The target was a 2Fe-2S ferredoxin-type domain-containing protein from unclassified Acidobacteriota, possibly a single domain of a larger protein.

Target sequence: MPTVRFLPADATAEFTPGNLPYQGEGRRESLLDVALKQGVALRHACGGLCACTTCHVIVEQGDENLSPMAPDEEDRLYRVPDYTLHSRLACRAVVRGNATVRIPEAVTID

The starting design was an antibody Fv: VH: EVQLVESGGGLVQPGRSLRLSCAASGFTFSHYSMHWVRQVPGKGLEWVSGITKHGSYKGYVKSVKGRFTISRDNAKNSLYLQMNSLRAEDTALYYCVKLNSSSSKENGLSSWGQGTLVTVSS VL: DIQMTQSPSTLSASVGDRVTITCRASQSVGNYVAWYQQKPGKAPKFLIYKANNLHRGTPSRFSGSGDGTEFSLTISSLQPDDFATYYCLEDLFLPLTFGQGTKVEIK

The two are predicted to dock like this:
């Protein structure tokens, strides 16, 4: 059973593939879908259209257990202000095994 | 088994160009960001340039920005560095590097080629 | 850009000594620090990933610690094979940044 750990909150969600009740936003069984089922606060301004960058997460472990990043996700993702080499859009990344991700803190520094 | 083989180094005069290539095998090339790291003999390691999995973003160290261009061809499992307007300071051993520190598997997390020597001299 | 400040630059030690090398990041890099060993004429060898995880084949006398901005590599009992130059690397942000290196020499 895939287990996803969301940081910094340190919330853990586990599910059986094919059996996660769809939360209505992002791809089915994506990091966003799992976060919403677990009640983890994760921004998703596009309302499930998989077109926004607000669902940005940083993969700390288990990148190989997420669906491969398509070129269109990468093209959108690099424009995120806090982009890293380990970034994903949670609405696009389908969970296929264990993963740990960090939800970035939205901090504006003047 | 992960293998990275660099080529294209050599002796060139200042102001000239070289193109480095890196042939990759033993892993799914398009799943990893790829990087060039250089080392002047007897000195430390310097990251030169990196490219994301699909090439949407390319980064460069300040001293080479505008002169060097990184590229990749995922169909050919190949990484390239076009080096224009070469300077004596660019003399170094150039390594092709695969980095993926977010993986839960250790195999191929950080793999380095043997390096290809670039010498820029009058 | 992130600066990685590594200390000491050179460390003289004897076989059996406990040695510690430190690396400081100019801003938080989480636990995205790797450590490398390099011997003359060789490519760097991967030792530690994610601050404190031993790469397969790294001897257990090596350990890493740290999170955020302060990191260390410790060799609990120095062996003849450990005389080399050591580098830290942050691999979270572009540009990637190496420390300047620590040469561990025989006393």
């Amino acid at each position: 059973m895939p287990t996803v750990r969301f940081l910094p909150a340190d919330a853990t969600a586990e599910f059986t593939p094919g059996n996660l009740p769809y939360q209505g936003e992002g791809r089915r069984e994506s990091l966003l879908d799992v976060a919403l089922k677990q009640g983890v606060a994760l921004r998703h301004a596009c309302g499930g259209l998989c077109a926004c960058t607000t669902c940005h997460v940083i993969v700390e472990q288990g990148d190989e257990n997420l669906s491969p990043m398509a070129p269109d996700e990468e093209d959108r993702l690099y424009r995120v202000p806090d982009y890293t080499l380990h970034s994903r859009l949670a609405c696009r990344a389908v969970v296929r095994g264990n993963a740990t991700v960090r939800i970035p803190e939205a901090v504006t520094i003047d | 088994e992960v293998q990275l083989v660099e080529s294209g180094g050599g002796l060139v005069q200042p102001g000239r160009s070289l193109r480095l290539s890196c042939a990759a095998s033993g892993f799914t090339f398009s799943h990893y960001s790829m990087h060039w790291v250089r080392q002047v003999p007897g000195k430390g390691l310097e990251w030169v340039s990196g490219i994301t999995k699909h090439g949407s973003y390319k980064g460069y160290v300040k001293s080479v920005k505008g002169r060097f261009t990184i590229s990749r061809d995922n169909a050919k499992n190949s990484l390239y560095l076009q080096m224009n307007s070469l300077r004596a300071e660019d003399t170094a051993l150039y390594y092709c590097v695969k980095l993926n520190s977010s993986s839960s598997k250790e195999n191929g997390l950080s793999s380095w080629g043997q390096g290809t020597l670039v010498t820029v001299s009058s | 850009d992130i600066q990685m400040t590594q200390s000491p630059s050179t460390l003289s030690a004897s076989v059996g000594d406990r040695v510690t090398i430190t690396c400081r990041a100019s801003q938080s890099v989480g636990n995205y620090v790797a450590w490398y060993q390099q011997k003359p004429g060789k490519a760097p060898k991967f030792l530690i990933y994610k601050a404190n995880n031993l790469h397969r084949g790294t001897p257990s006398r090596f350990s890493g610690s740290g999170d955020g901005t302060e990191f260390s590599l410790t060799i609990s009992s120095l062996q003849p094979d450990d005389f080399a130059t050591y580098y830290c690397l942050e691999d979270l942000f572009l540009p990637l940044t190496f420390g300047q290196g620590t040469k561990v020499e025989i006393k």

Residues are numbered sequentially along each chain, not by an antibody numbering scheme. All structures and binding outcomes described here came from computation, not measurement.

The starting design sat across a strand, a helix and neighboring loops of the target. In CDR-H2, heavy-chain T52 through S56 formed a cluster of hydrogen bonds around target E74 in the helix, while heavy-chain Y57 lay against target Y78. CDR-H3 reached target G62, E64 and H86. Light-chain Y32 and K50 met the strand at target V59 and E60, and CDR-L3 ran alongside the target loop from T84 to H86. This design served as the first lead.

## Light-chain L92E

Light-chain L92E, in CDR-L3, was computed to be strongly unfavorable. The leucine had rested against target T84 while its backbone hydrogen-bonded to that of target L85. With glutamate, the model could not place the antibody reliably, so there were no new contacts to interpret. A carboxylate is costly to remove from water, and it probably suited this close-packed spot much less well than a nonpolar side chain.

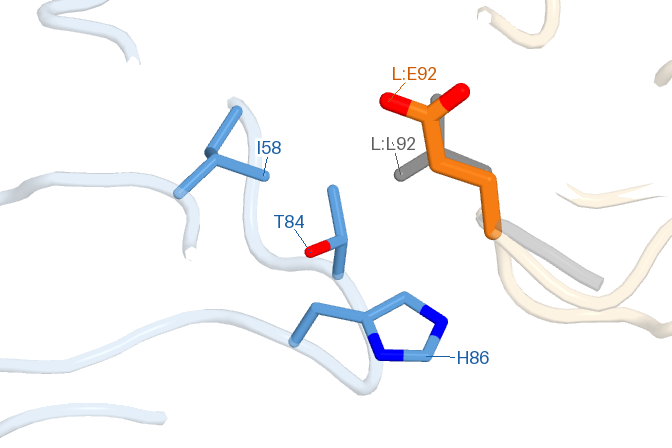
Light-chain L92E near target I58, T84 and H86, with the old side chain in gray, the new one in orange and the target's residues in blue. Throughout, dashed lines are the polar contacts of just the one model drawn; only those that persist from model to model count as bonds in the text.

## Heavy-chain K105T

The score was essentially unchanged by heavy-chain K105T, in CDR-H3. The lysine had lain against target E64, whereas the shorter threonine made no lasting contact with the target. Despite the opposite charges, the lysine had formed no salt bridge, and its contact appeared dispensable. The starting design remained the current lead.

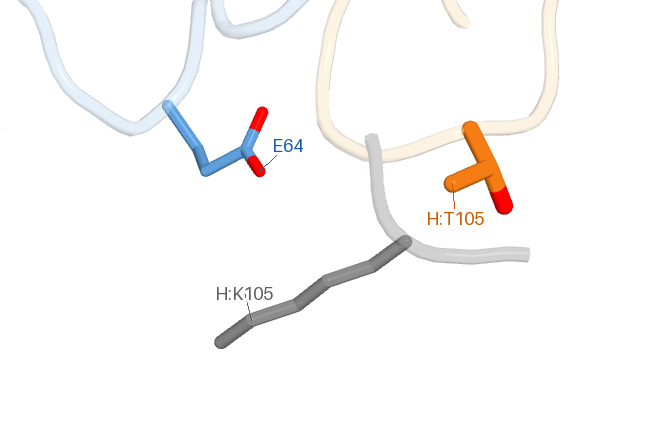
Heavy-chain K105T, shown with target E64.

## Heavy-chain H54F

Heavy-chain H54F, in CDR-H2, gave a variant about as likely to bind as the current lead, by the model. The histidine had hydrogen-bonded to the backbone of target M69 and touched target P71 and E74. Phenylalanine gave up that bond but spread its contact over target M69, A70, P71 and E74, and its backbone still bonded to E74. Broader packing may have offset the lost polar interaction. The mutation was not carried forward.

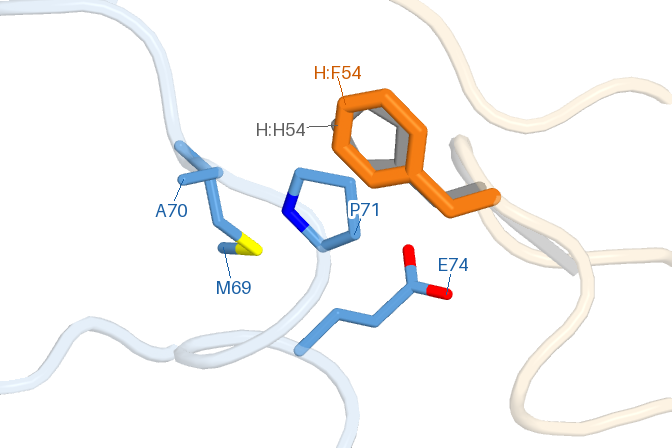
Heavy-chain H54F, shown with target M69, A70, P71 and E74.

## Light-chain L96I

Light-chain L96I, in CDR-L3, made no appreciable difference to predicted binding. Leucine had only grazed target L85, and isoleucine, which branches closer to the backbone, settled against it. Heavy-chain S102 also gained a backbone hydrogen bond with target D63. These additions did not translate into an advantage, and leucine stayed.

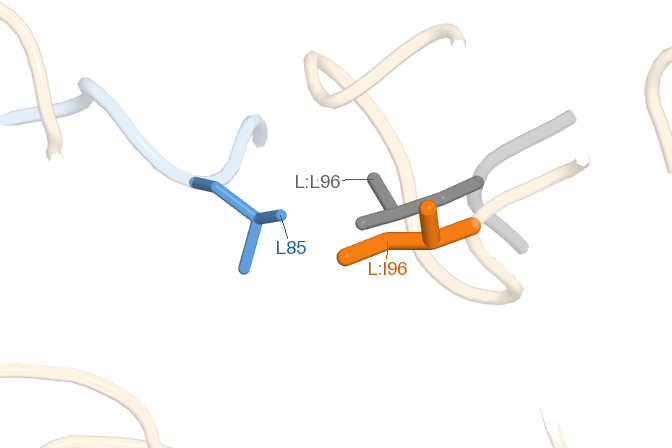
Light-chain L96I, shown with target L85.

## Light-chain Y32F

Light-chain Y32F, in CDR-L1, produced a better predicted binder. The tyrosine had hydrogen-bonded to the backbone of target V59 and leaned on target E60 and H86. Without the hydroxyl that bond disappeared, but the ring kept its other contacts and reached target I58. Elsewhere, heavy-chain H35 met target L85, and heavy-chain S102 gained a backbone bond with target D63.

The S102 bond had also appeared with light-chain L96I, to no benefit, so it was unlikely to be the whole explanation. More plausibly, a purely nonpolar ring fitted better beside the target's isoleucine. This variant became the current lead.

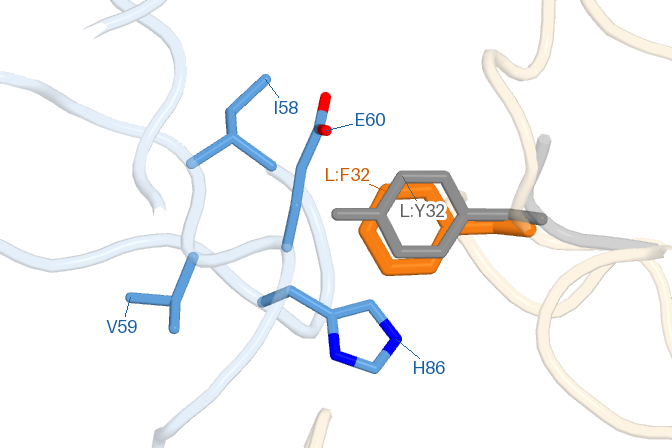
Light-chain Y32F, shown with target I58, V59, E60 and H86.

## Heavy-chain S102N

The variant with heavy-chain S102N, in CDR-H3, was inferior by the score. In the current lead, the serine nestled against target V59 and hydrogen-bonded to its backbone and to target H86, while its own backbone paired with target G62 and D63. Asparagine merely brushed target Q61 through E64. The bond from heavy-chain S103 to target E64 was lost too, as was the contact of heavy-chain H35 with target L85. The site seemed to have room for a hydroxyl but not a larger amide, so serine was retained.

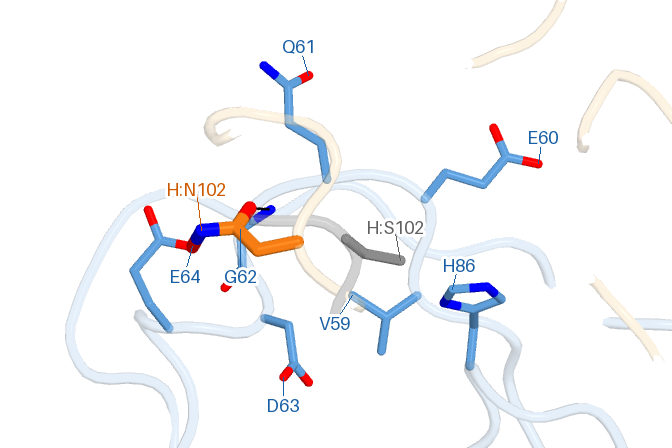
Heavy-chain S102N, shown with target V59 through E64 and H86.

## Light-chain L94K

With light-chain L94K, in CDR-L3, the antibody was far less likely to bind, by the model. The leucine had made a hydrophobic contact with target L85, and the lysine variant yielded no dependable bound arrangement. The likely difficulty was placing a charged amine against a nonpolar surface, although no structure could confirm this. The current lead stood.

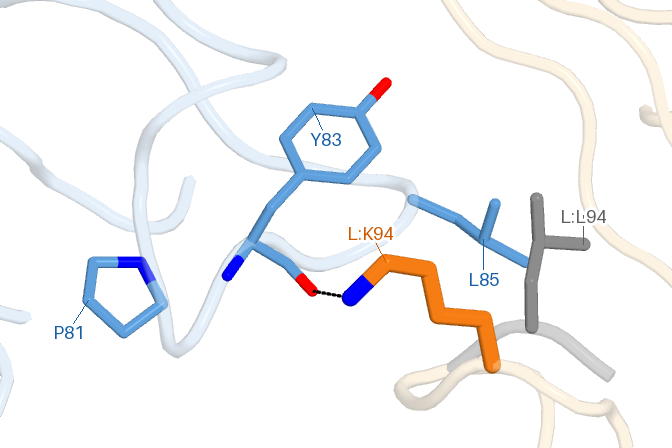
Light-chain L94K, shown with target P81, Y83 and L85.

## Heavy-chain K53M

Heavy-chain K53M, in CDR-H2, was computed to be unfavorable and was dropped. Lysine and methionine both bonded to target E74 through the backbone. Heavy-chain Y57 gained contact with target Y83, but heavy-chain H35 left target L85, and heavy-chain S102 lost its contact with target V59 and its backbone bond with target D63.

The lysine's salt bridge to target D63, present in the starting design, was already absent from the current lead, so its loss could not be the cause. A positive charge may still have helped near this acidic surface.

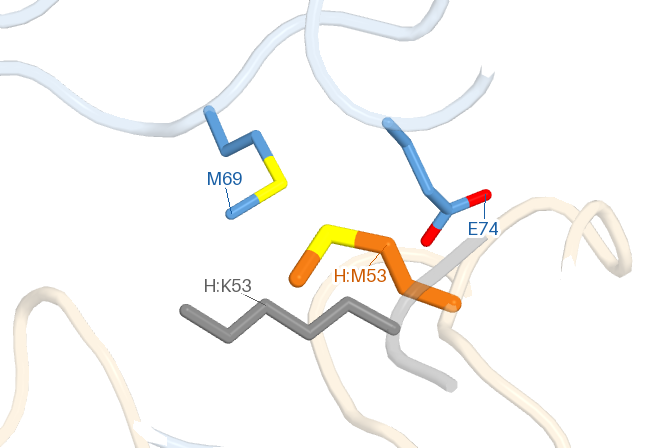
Heavy-chain K53M, shown with target M69 and E74.

## Heavy-chain H31L

A poorer predicted binder resulted from heavy-chain H31L, in CDR-H1. The histidine had rested on target P68 in the current lead, and leucine hardly reached it. Heavy-chain H35 again lost target L85, and heavy-chain S103 lost its bond to target E64. Flat rings often sit well against proline, which may be why the branched side chain was a poor substitute. Histidine was kept.

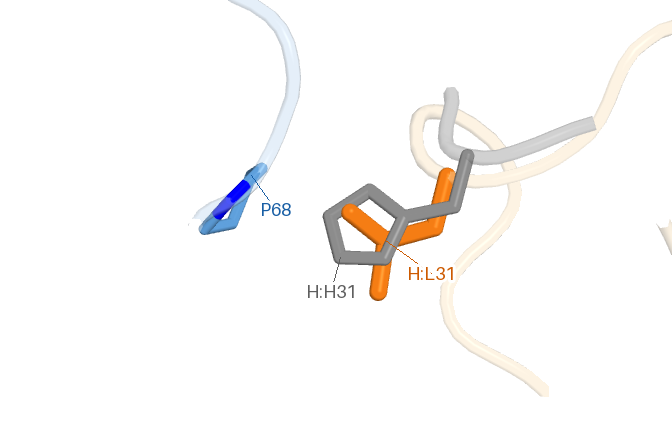
Heavy-chain H31L, shown with target P68.

## Light-chain L94M

Light-chain L94M, in CDR-L3, was superior by the score. Methionine lay against target L85 just as leucine had, so the contacts alone did not explain the gain. Its unbranched, flexible side chain may have conformed more closely to the surface, without the charge that lysine had brought. The current lead now carried light-chain Y32F/L94M.

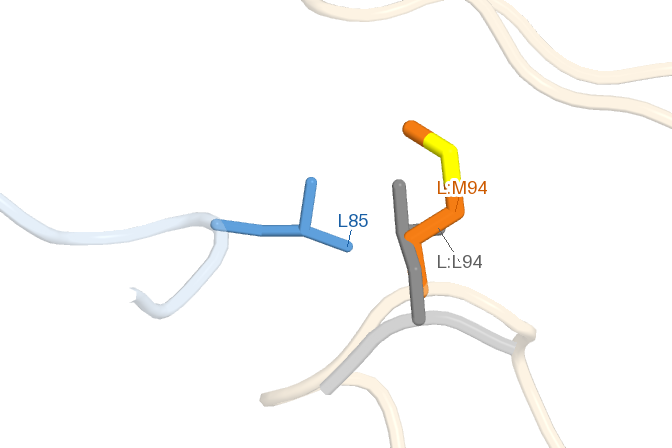
Light-chain L94M, shown with target L85.

## Heavy-chain T52R

Heavy-chain T52R, in CDR-H2, made a much poorer predicted binder. The threonine had touched and hydrogen-bonded to target E74. Arginine formed a salt bridge with E74, hydrogen-bonded to target Y83 and reached target M69, while light-chain L96 gained contact with target L85.

However, heavy-chain G55 and S56 lost their backbone bonds to target E74, and heavy-chain H31 came away from target P68. The long side chain apparently disrupted the loop's grip on the glutamate, at a cost that the salt bridge did not repay. Threonine remained.

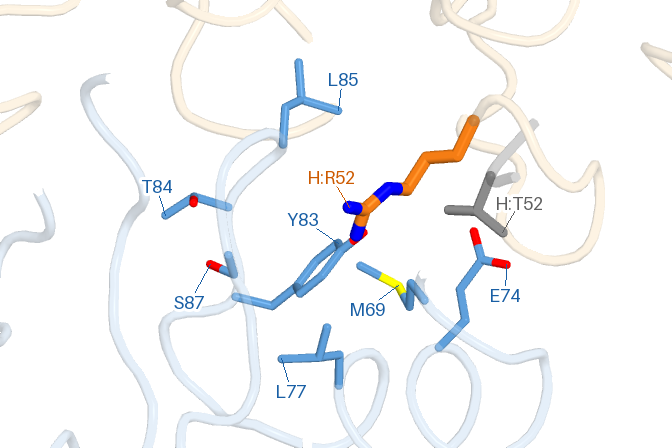
Heavy-chain T52R, shown with target M69, E74, L77, Y83, T84, L85 and S87.

## Light-chain D91Y

By the model, light-chain D91Y, in CDR-L3, left the antibody less likely to bind. Tyrosine preserved the aspartate's backbone hydrogen bond to target H86 and added side-chain contact with it, and heavy-chain S101 gained a bond to target D63. But light-chain F32 lost target I58, the contact that had accompanied the benefit of Y32F. A second ring near target H86 may have crowded the first. The mutation was not adopted.

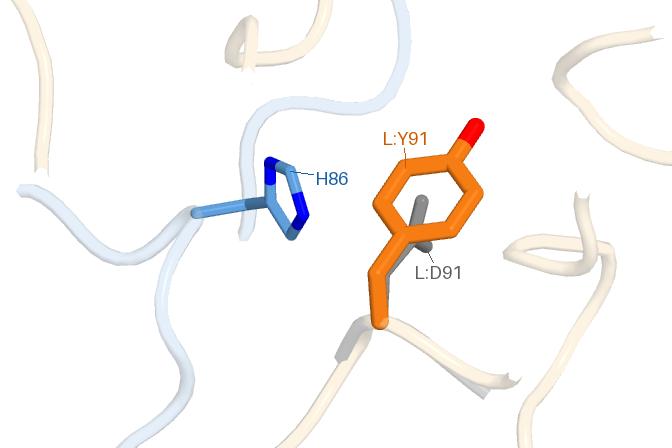
Light-chain D91Y, shown with target H86.

## Light-chain M94F

Light-chain M94F, in CDR-L3, was far inferior by the score, and methionine stayed. Phenylalanine kept the contact with target L85 and extended to target Y83, and light-chain L96 also met target L85. Across the interface, though, heavy-chain H31 lost target P68, and heavy-chain S102 lost both its packing and its hydrogen bond with target V59. The rigid ring may have shifted the whole antibody. Taken with leucine, lysine and methionine, this suggested that the position needed a pliable shape as well as nonpolar character.

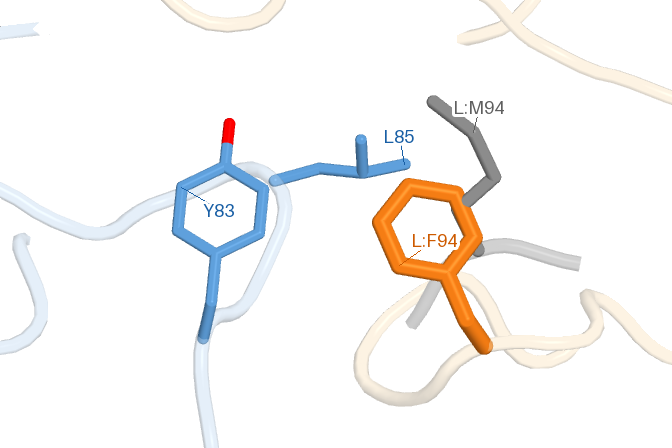
Light-chain M94F, shown with target Y83 and L85.

## Heavy-chain G55K

The model rated heavy-chain G55K, in CDR-H2, as unfavorable. Lysine kept the glycine's backbone bond to target E74 but added no salt bridge, and heavy-chain H31 lost its contact with target P68. Glycine allows backbone angles that strain other residues, so the loop may have relied on it, though the local contacts offered no clear explanation. The current lead was unchanged.

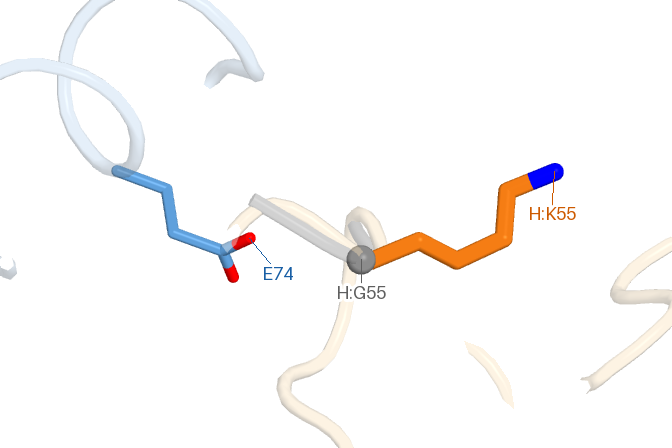
Heavy-chain G55K, shown with target E74.

## Light-chain L92H

Light-chain L92H, in CDR-L3, gave a poorer predicted binder and was set aside. Histidine retained the leucine's contact with target T84 and its backbone bond with target L85, and it also reached target I58. Since nothing was visibly lost, the contacts did not account for the decline. A preference for a nonpolar side chain would fit both this result and the larger penalty for glutamate.

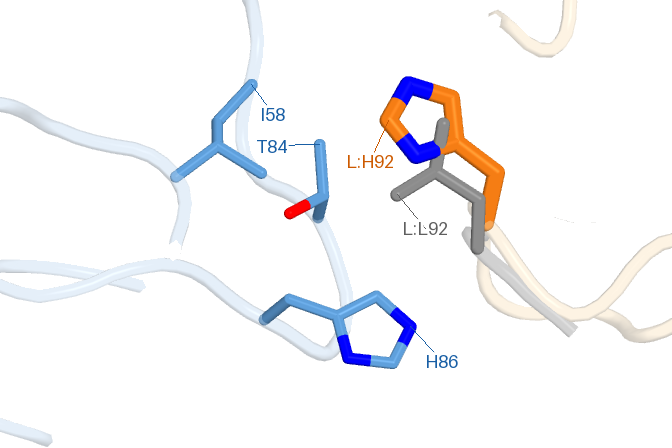
Light-chain L92H, shown with target I58, T84 and H86.

## The resulting design

The best design overall carried light-chain Y32F/L94M, with the heavy chain unaltered. It was a far better predicted binder than the starting design, although its modelled interface was only moderately confident.

Final sequence: VH: EVQLVESGGGLVQPGRSLRLSCAASGFTFSHYSMHWVRQVPGKGLEWVSGITKHGSYKGYVKSVKGRFTISRDNAKNSLYLQMNSLRAEDTALYYCVKLNSSSSKENGLSSWGQGTLVTVSS VL: DIQMTQSPSTLSASVGDRVTITCRASQSVGNFVAWYQQKPGKAPKFLIYKANNLHRGTPSRFSGSGDGTEFSLTISSLQPDDFATYYCLEDLFMPLTFGQGTKVEIK

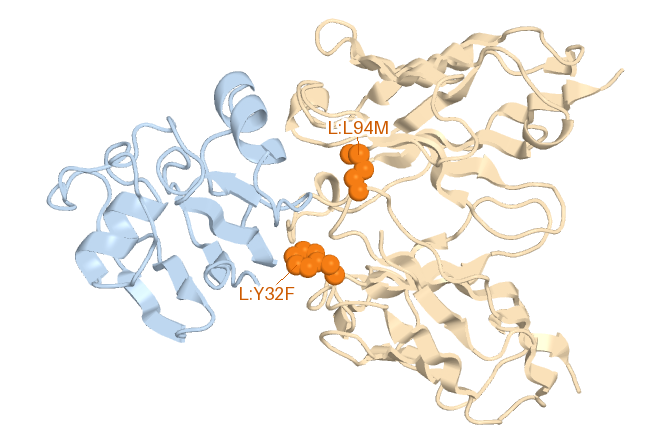
The whole final complex, with the target in pale blue, the binder in pale orange and the side chains of light-chain Y32F/L94M as orange spheres.

## What the target wants

At target E74, the predictions favored a compact CDR-H2 loop supplying backbone and hydroxyl hydrogen bonds, with heavy-chain T52, K53 and G55 left in place. Near target V59, G62, D63 and H86, they favored the small hydroxyl of heavy-chain S102, and at target P68 the ring of heavy-chain H31. Heavy-chain positions 54 and 105 and light-chain position 96 each tolerated the one replacement tried.

On the light chain, the predictions favored nonpolar side chains of the right shape: phenylalanine at 32 against target I58, E60 and H86, leucine at 92 against target T84, and methionine at 94 against target L85. They argued against charge at light-chain 92 or 94, large rings at light-chain 91 or 94, and a long side chain at heavy-chain 52. Extra contacts at a mutated residue were a poor guide, particularly when established contacts elsewhere were lost in exchange.